The target is a bacterial PIN domain nuclease, a component of a toxin-antitoxin system.

Target sequence: MKLLLDTHALLWWLDGDERLPEPCRELIGGEGNIVLVSAASAWEITTKARLGKLPGAVAVAADFRKCLATQDFTPLAISLDHAVRAGNLPGPHRDPFDRMLIAQSQAEGVPLISNETLFDQYGIRRVW

Starting nanobody, numbered sequentially along the chain: EVQLVESGGGLVQPGGSLTLSCAASGFTLSFYIAAWYRQAPGKKRELVAGISIISGTEYMDSVKGRFTISRDNAKNSVYLQMNSLRAEDTAVYYCATGRSGRGRNVFTNMELWGQGTLVTVSS

All structures and binding outcomes here come from prediction, not measurement.

## Mutant 1

Y32S with R102Q ranked lower than the starting nanobody. In CDR1, Y32 had rested against target T70, which serine hardly reached. In CDR3, R102 had hydrogen-bonded to the backbone of target G29, whereas glutamine found no lasting partner. Either loss could have mattered.

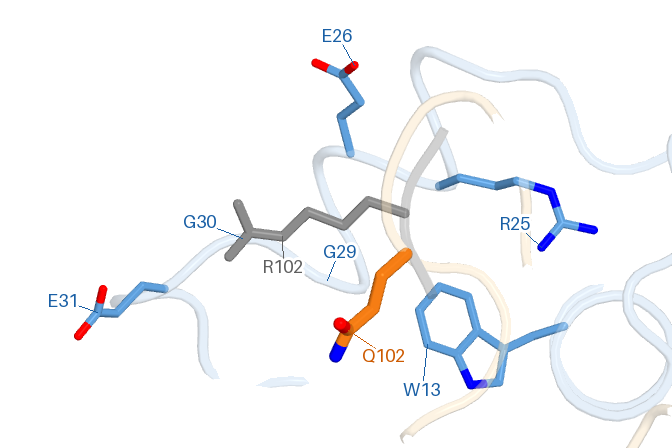
R102Q near target R25, E26 and G29, with the old side chain gray, the new one orange and target residues blue. Each close-up shows one of several predicted models, with close polar atoms joined by dashes; some don't hold up in repeat predictions, and the text doesn't count them.

## Mutant 2

G56R and R99Y reduced predicted binding. The new CDR2 arginine formed a salt bridge with target D15, but tyrosine in CDR3 gave up most of R99's packing against target T70 and Q71. Binder F31, S52 and R102 also lost contacts, perhaps outweighing the new charge pair.

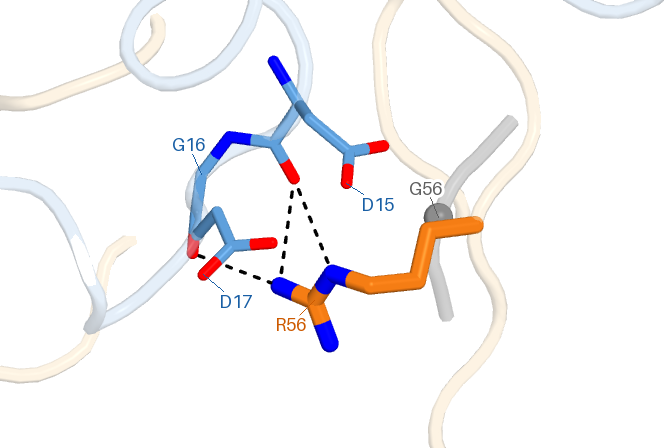
G56R beside target D15, G16 and D17.

## Mutant 3

F31V, Y32Q and G56Q together ranked far lower. No reliable pose emerged, so the new contacts are unknown. Binder F31 had lain against target D63, K66, C67 and T70, and removing both CDR1 aromatics plausibly undermined that helical contact.

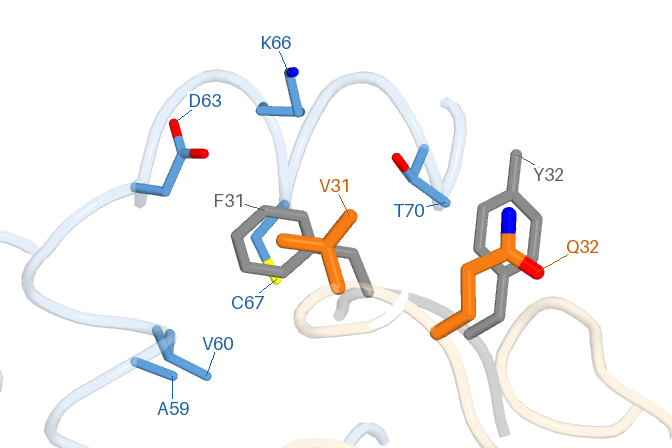
F31V and Y32Q with target D63, K66, C67 and T70.

## Mutant 4

S55D, R102L and V106L left predicted binding essentially unchanged. Binder position 55 stayed peripheral, and L106 kept target G16 while losing R25. L102 still leaned on target G29 without arginine's hydrogen bond, suggesting that bond was dispensable.

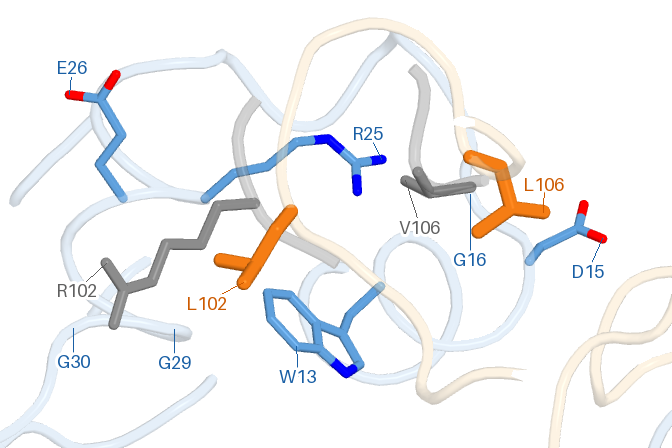
R102L and V106L near target G16, R25 and G29.

## Mutant 5

With I54A, G101A and R104Y, the modelled interaction got much weaker, and the nanobody could not be placed with confidence. I54 in CDR2 had nestled among target L11, L14, D15, G56 and A57, while R104 in CDR3 had paired with target E22. Losing hydrophobic bulk or that salt bridge may have contributed.

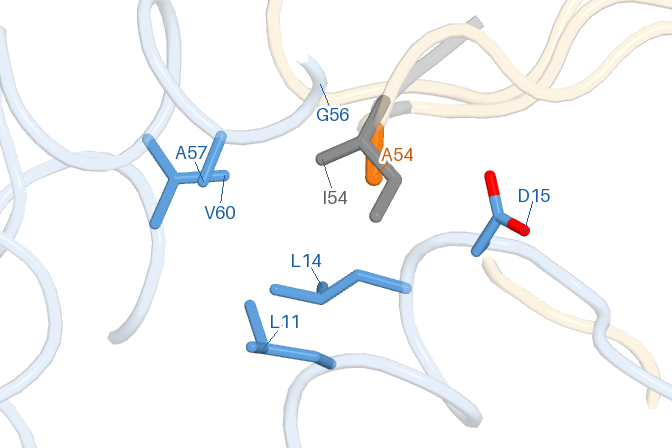
I54A with target L11, L14, D15, G56 and A57.

## Mutant 6

I54Y plus G101N underperformed badly in silico. Asparagine added hydrogen bonds to target W13 and R25, which glycine had only grazed. Tyrosine, however, lost isoleucine's contacts with target L11 and L14, and binder R102 let go of target G29. The extra polar contacts apparently could not compensate.

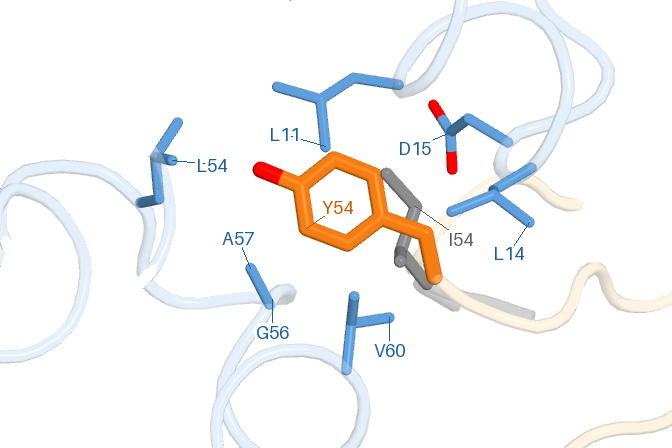
I54Y near target L11, L14, D15, G56 and A57.

## Mutant 7

I54L and G56S improved predicted binding, and this mutant became the running best. Leucine kept all of isoleucine's partners, including target L11 and L14. Serine hydrogen-bonded to target D15 through its side chain, where glycine had used its backbone. The gain could reflect the hydroxyl, a better aliphatic fit, or both.

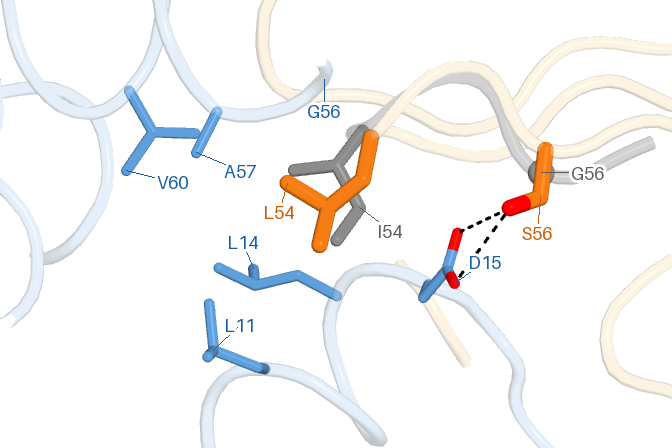
I54L and G56S against target L11, L14 and D15.

## Mutant 8

Y32F, S56G and R102V ranked below the new running best. Phenylalanine preserved the contact with target T70, but glycine removed the hydroxyl bond to target D15. In the running best, R102 had formed a salt bridge with target E26, which valine could not make. These polar losses seem the likelier causes.

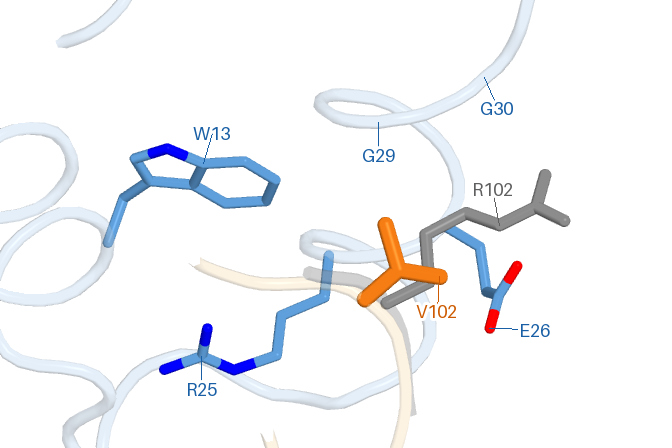
R102V beside target E26 and G29.

## Mutant 9

The modelled interaction weakened with F31H and G103Q. Binder F31 had by now also reached target A59 and V60; the more polar histidine lost both, along with the backbone hydrogen bond to target Q71. Position 103 remained marginal, so poorer CDR1 packing is a reasonable explanation, although binder R102 also lost its salt bridge.

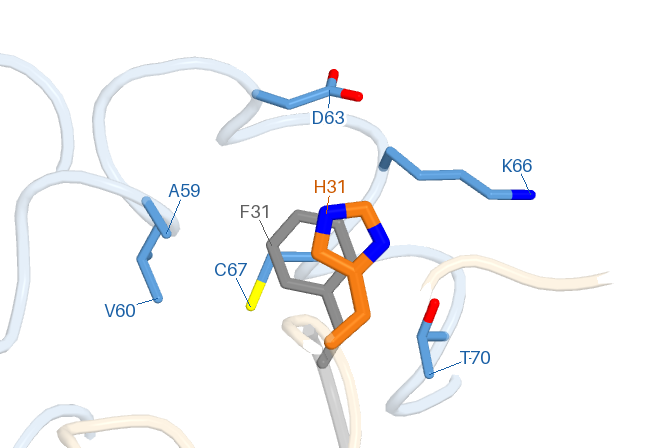
F31H with target A59, V60, D63, K66, C67 and T70.

## Mutant 10

F31L, S100M and R102P ranked about level with the running best. Leucine retained only target K66 and C67. Methionine traded serine's hydrogen bond to target W13 for packing across W13 and L14, and proline touched target E26 without a salt bridge. Gains and losses may have cancelled.

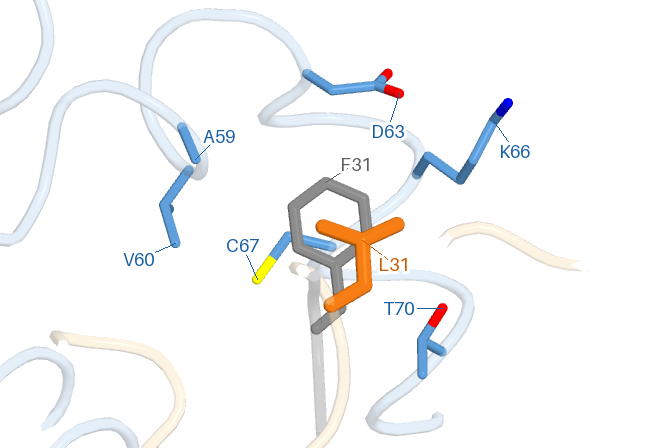
F31L near target V60, K66, C67 and T70.

## Mutant 11

Predicted binding fell sharply with S100E, G101N and R102Y. Glutamate lost serine's hold on target W13 and found no stable replacement, perhaps because a charge suits that nonpolar surface poorly. Asparagine and tyrosine lay against target W13 and R25, respectively, but the hydrogen bond to R25 and the salt bridge to E26 were gone.

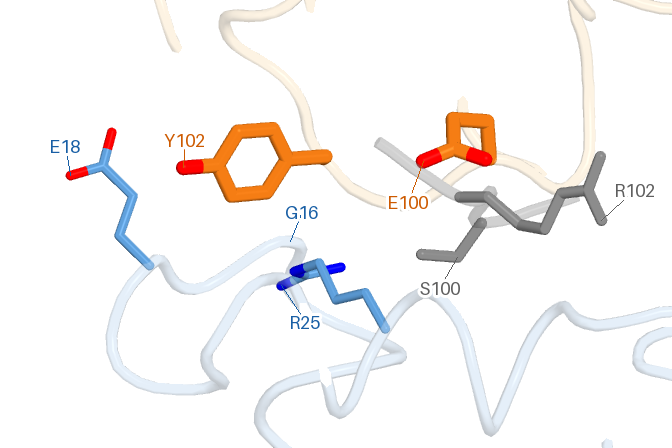
R102Y and S100E near target G16, E18 and R25, with the old binder laid onto the new pose.

## Mutant 12

S52T, S100M and R102P outperformed the running best in silico and were carried forward. Threonine kept serine's hydrogen bond to target D15. Methionine again covered target W13 and L14, while proline exchanged arginine's salt bridge for packing and a backbone hydrogen bond at target R25, possibly stiffening CDR3. Mutant 10 shared both CDR3 mutations, so the difference lay in keeping F31, adding T52, or both.

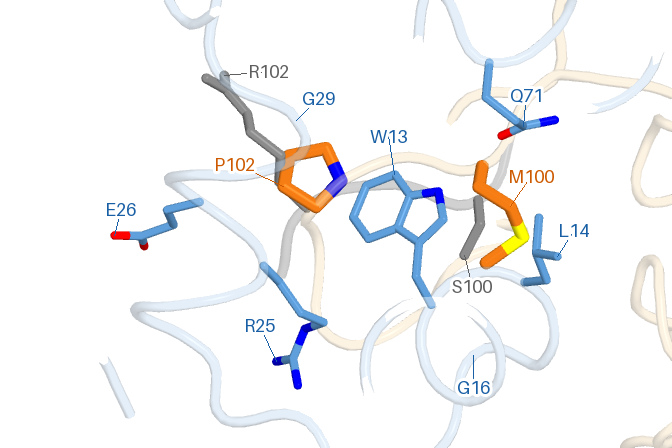
R102P and S100M against target W13, L14, R25 and E26.

## Mutant 13

Combining F31A with L54Y greatly reduced predicted binding. Alanine reached only target K66 and C67 within phenylalanine's broad footprint. Tyrosine lost target L14, as in mutant 6, suggesting that its ring fits this hollow less well than a branched aliphatic chain.

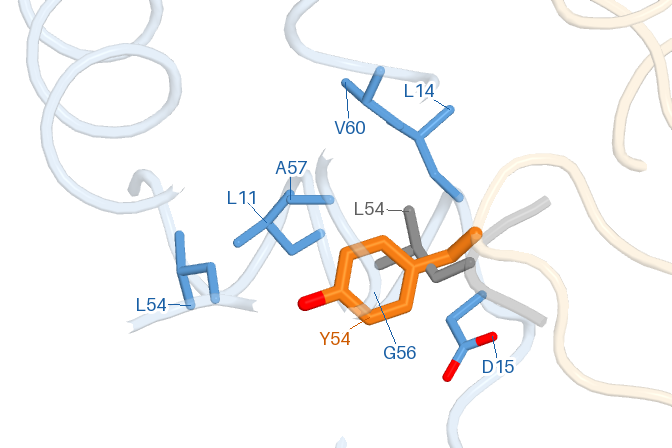
Binder L54Y near target L11, L14, D15, G56 and A57.

## Mutant 14

S30A, I53P and G98A made no appreciable difference to the ranking. Binder position 30 still only brushed target A59, and position 98 had no consistent partner. Proline, which has no amide hydrogen, lost I53's backbone-to-backbone hydrogen bond with target L14 and most of its packing there.

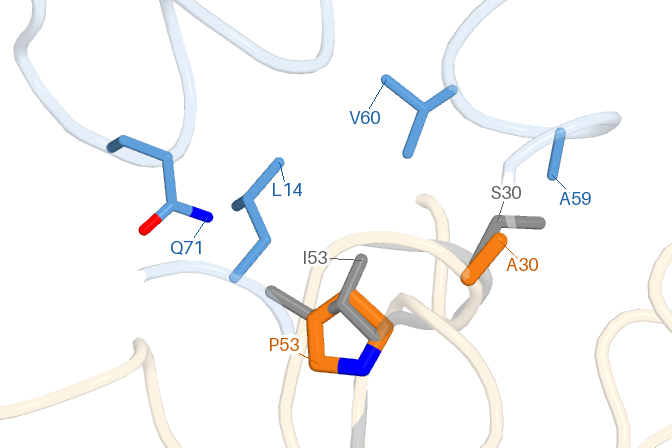
I53P and S30A near target L14 and A59.

## Mutant 15

I53P paired with S56G weakened the modelled interaction. Proline lay against target L14 this time but again lacked the backbone bond. Glycine removed a hydroxyl bond to target D15, and binder T52 switched from that carboxylate to the target backbone, probably loosening CDR2's grip.

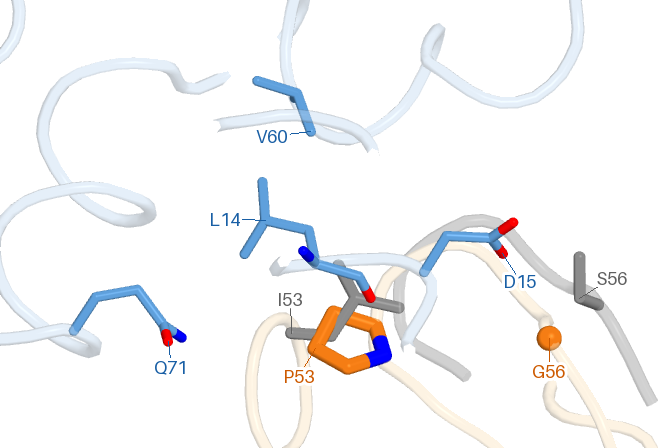
I53P and S56G beside target L14 and D15.

## Mutant 16

S30A and G98A ranked higher and joined the running best. Neither alanine gained a contact, and binder M100 merely extended to target G16, so the contacts explain little. Mutant 14 differed from this one only by I53P, which implies that proline had cancelled the benefit there.

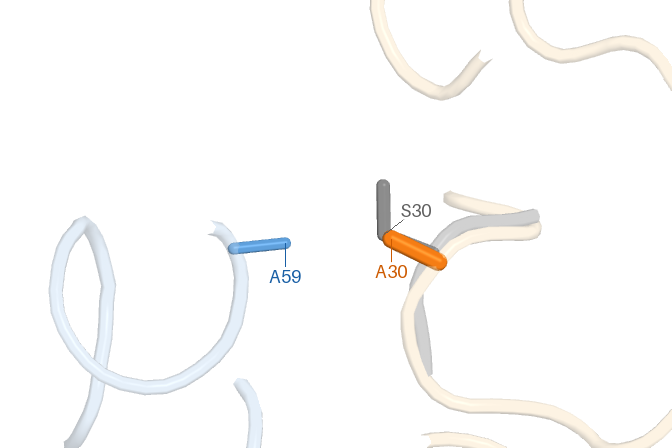
S30A beside target A59.

## Mutant 17

F31W, R99H and P102Q ranked far below the running best. Tryptophan kept phenylalanine's partners, and histidine added hydrogen bonds to target T70 and Q71. Glutamine, however, abandoned proline's contacts with target W13, R25 and E26, and binder T28 lost its bond to target K66. Losing proline may have mattered, though crowding by tryptophan cannot be excluded.

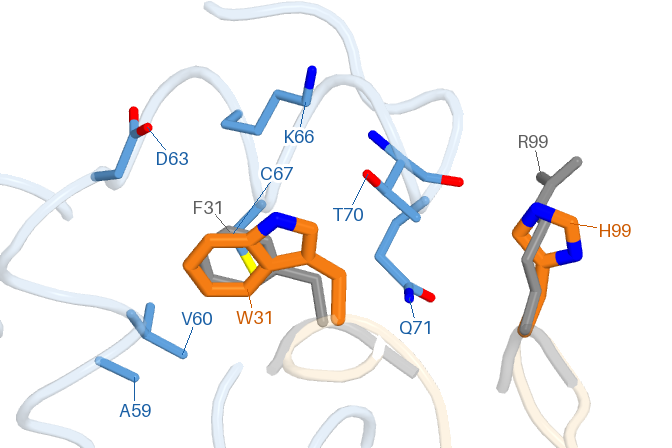
F31W and R99H with target K66, C67, T70 and Q71.

## What the predictions favor

The best design overall was mutant 16, which ranked far above the start and carried S30A, S52T, I54L, G56S, G98A, S100M and R102P.

Final sequence: EVQLVESGGGLVQPGGSLTLSCAASGFTLAFYIAAWYRQAPGKKRELVAGITILSSTEYMDSVKGRFTISRDNAKNSVYLQMNSLRAEDTAVYYCATARMGPGRNVFTNMELWGQGTLVTVSS

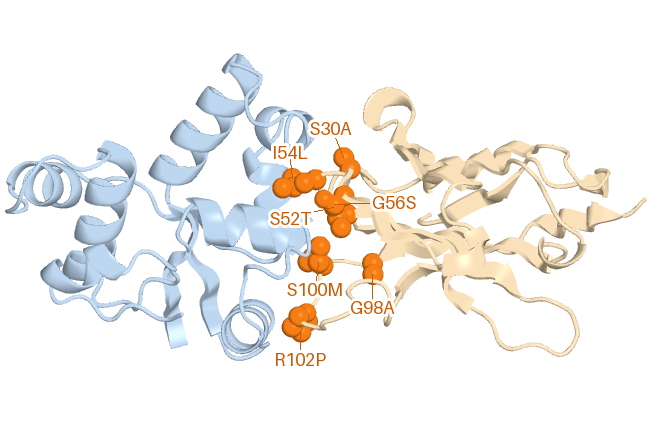
The final complex, with the target pale blue, the binder pale orange and side chains that differ from the start as orange spheres.

In CDR1, the predictions favor phenylalanine at 31, spread across the target surface from A59 to T70, flanked by binder T28 bonding to target K66 and binder Y32 resting on target T70. In CDR2, they favor an aliphatic residue at 54 against target L11 and L14, an intact backbone hydrogen bond from 53 to target L14, and small hydroxyl side chains at 52 and 56 around target D15. In CDR3, they favor methionine at 100 over target W13 and L14 together with proline at 102 against target R25, while binder R104 keeps its salt bridge to target E22. Alanines at binder positions 30 and 98 are expected to help as a pair.

Proline at binder position 53 is the most clearly isolated thing to avoid. Replacing F31, putting alanine or tyrosine at 54, or introducing glutamate at 100 or glutamine at 102 also looks unfavorable, although each was tried only alongside other mutations. Extra hydrogen bonds and salt bridges generally did not rescue predicted binding when established packing was lost.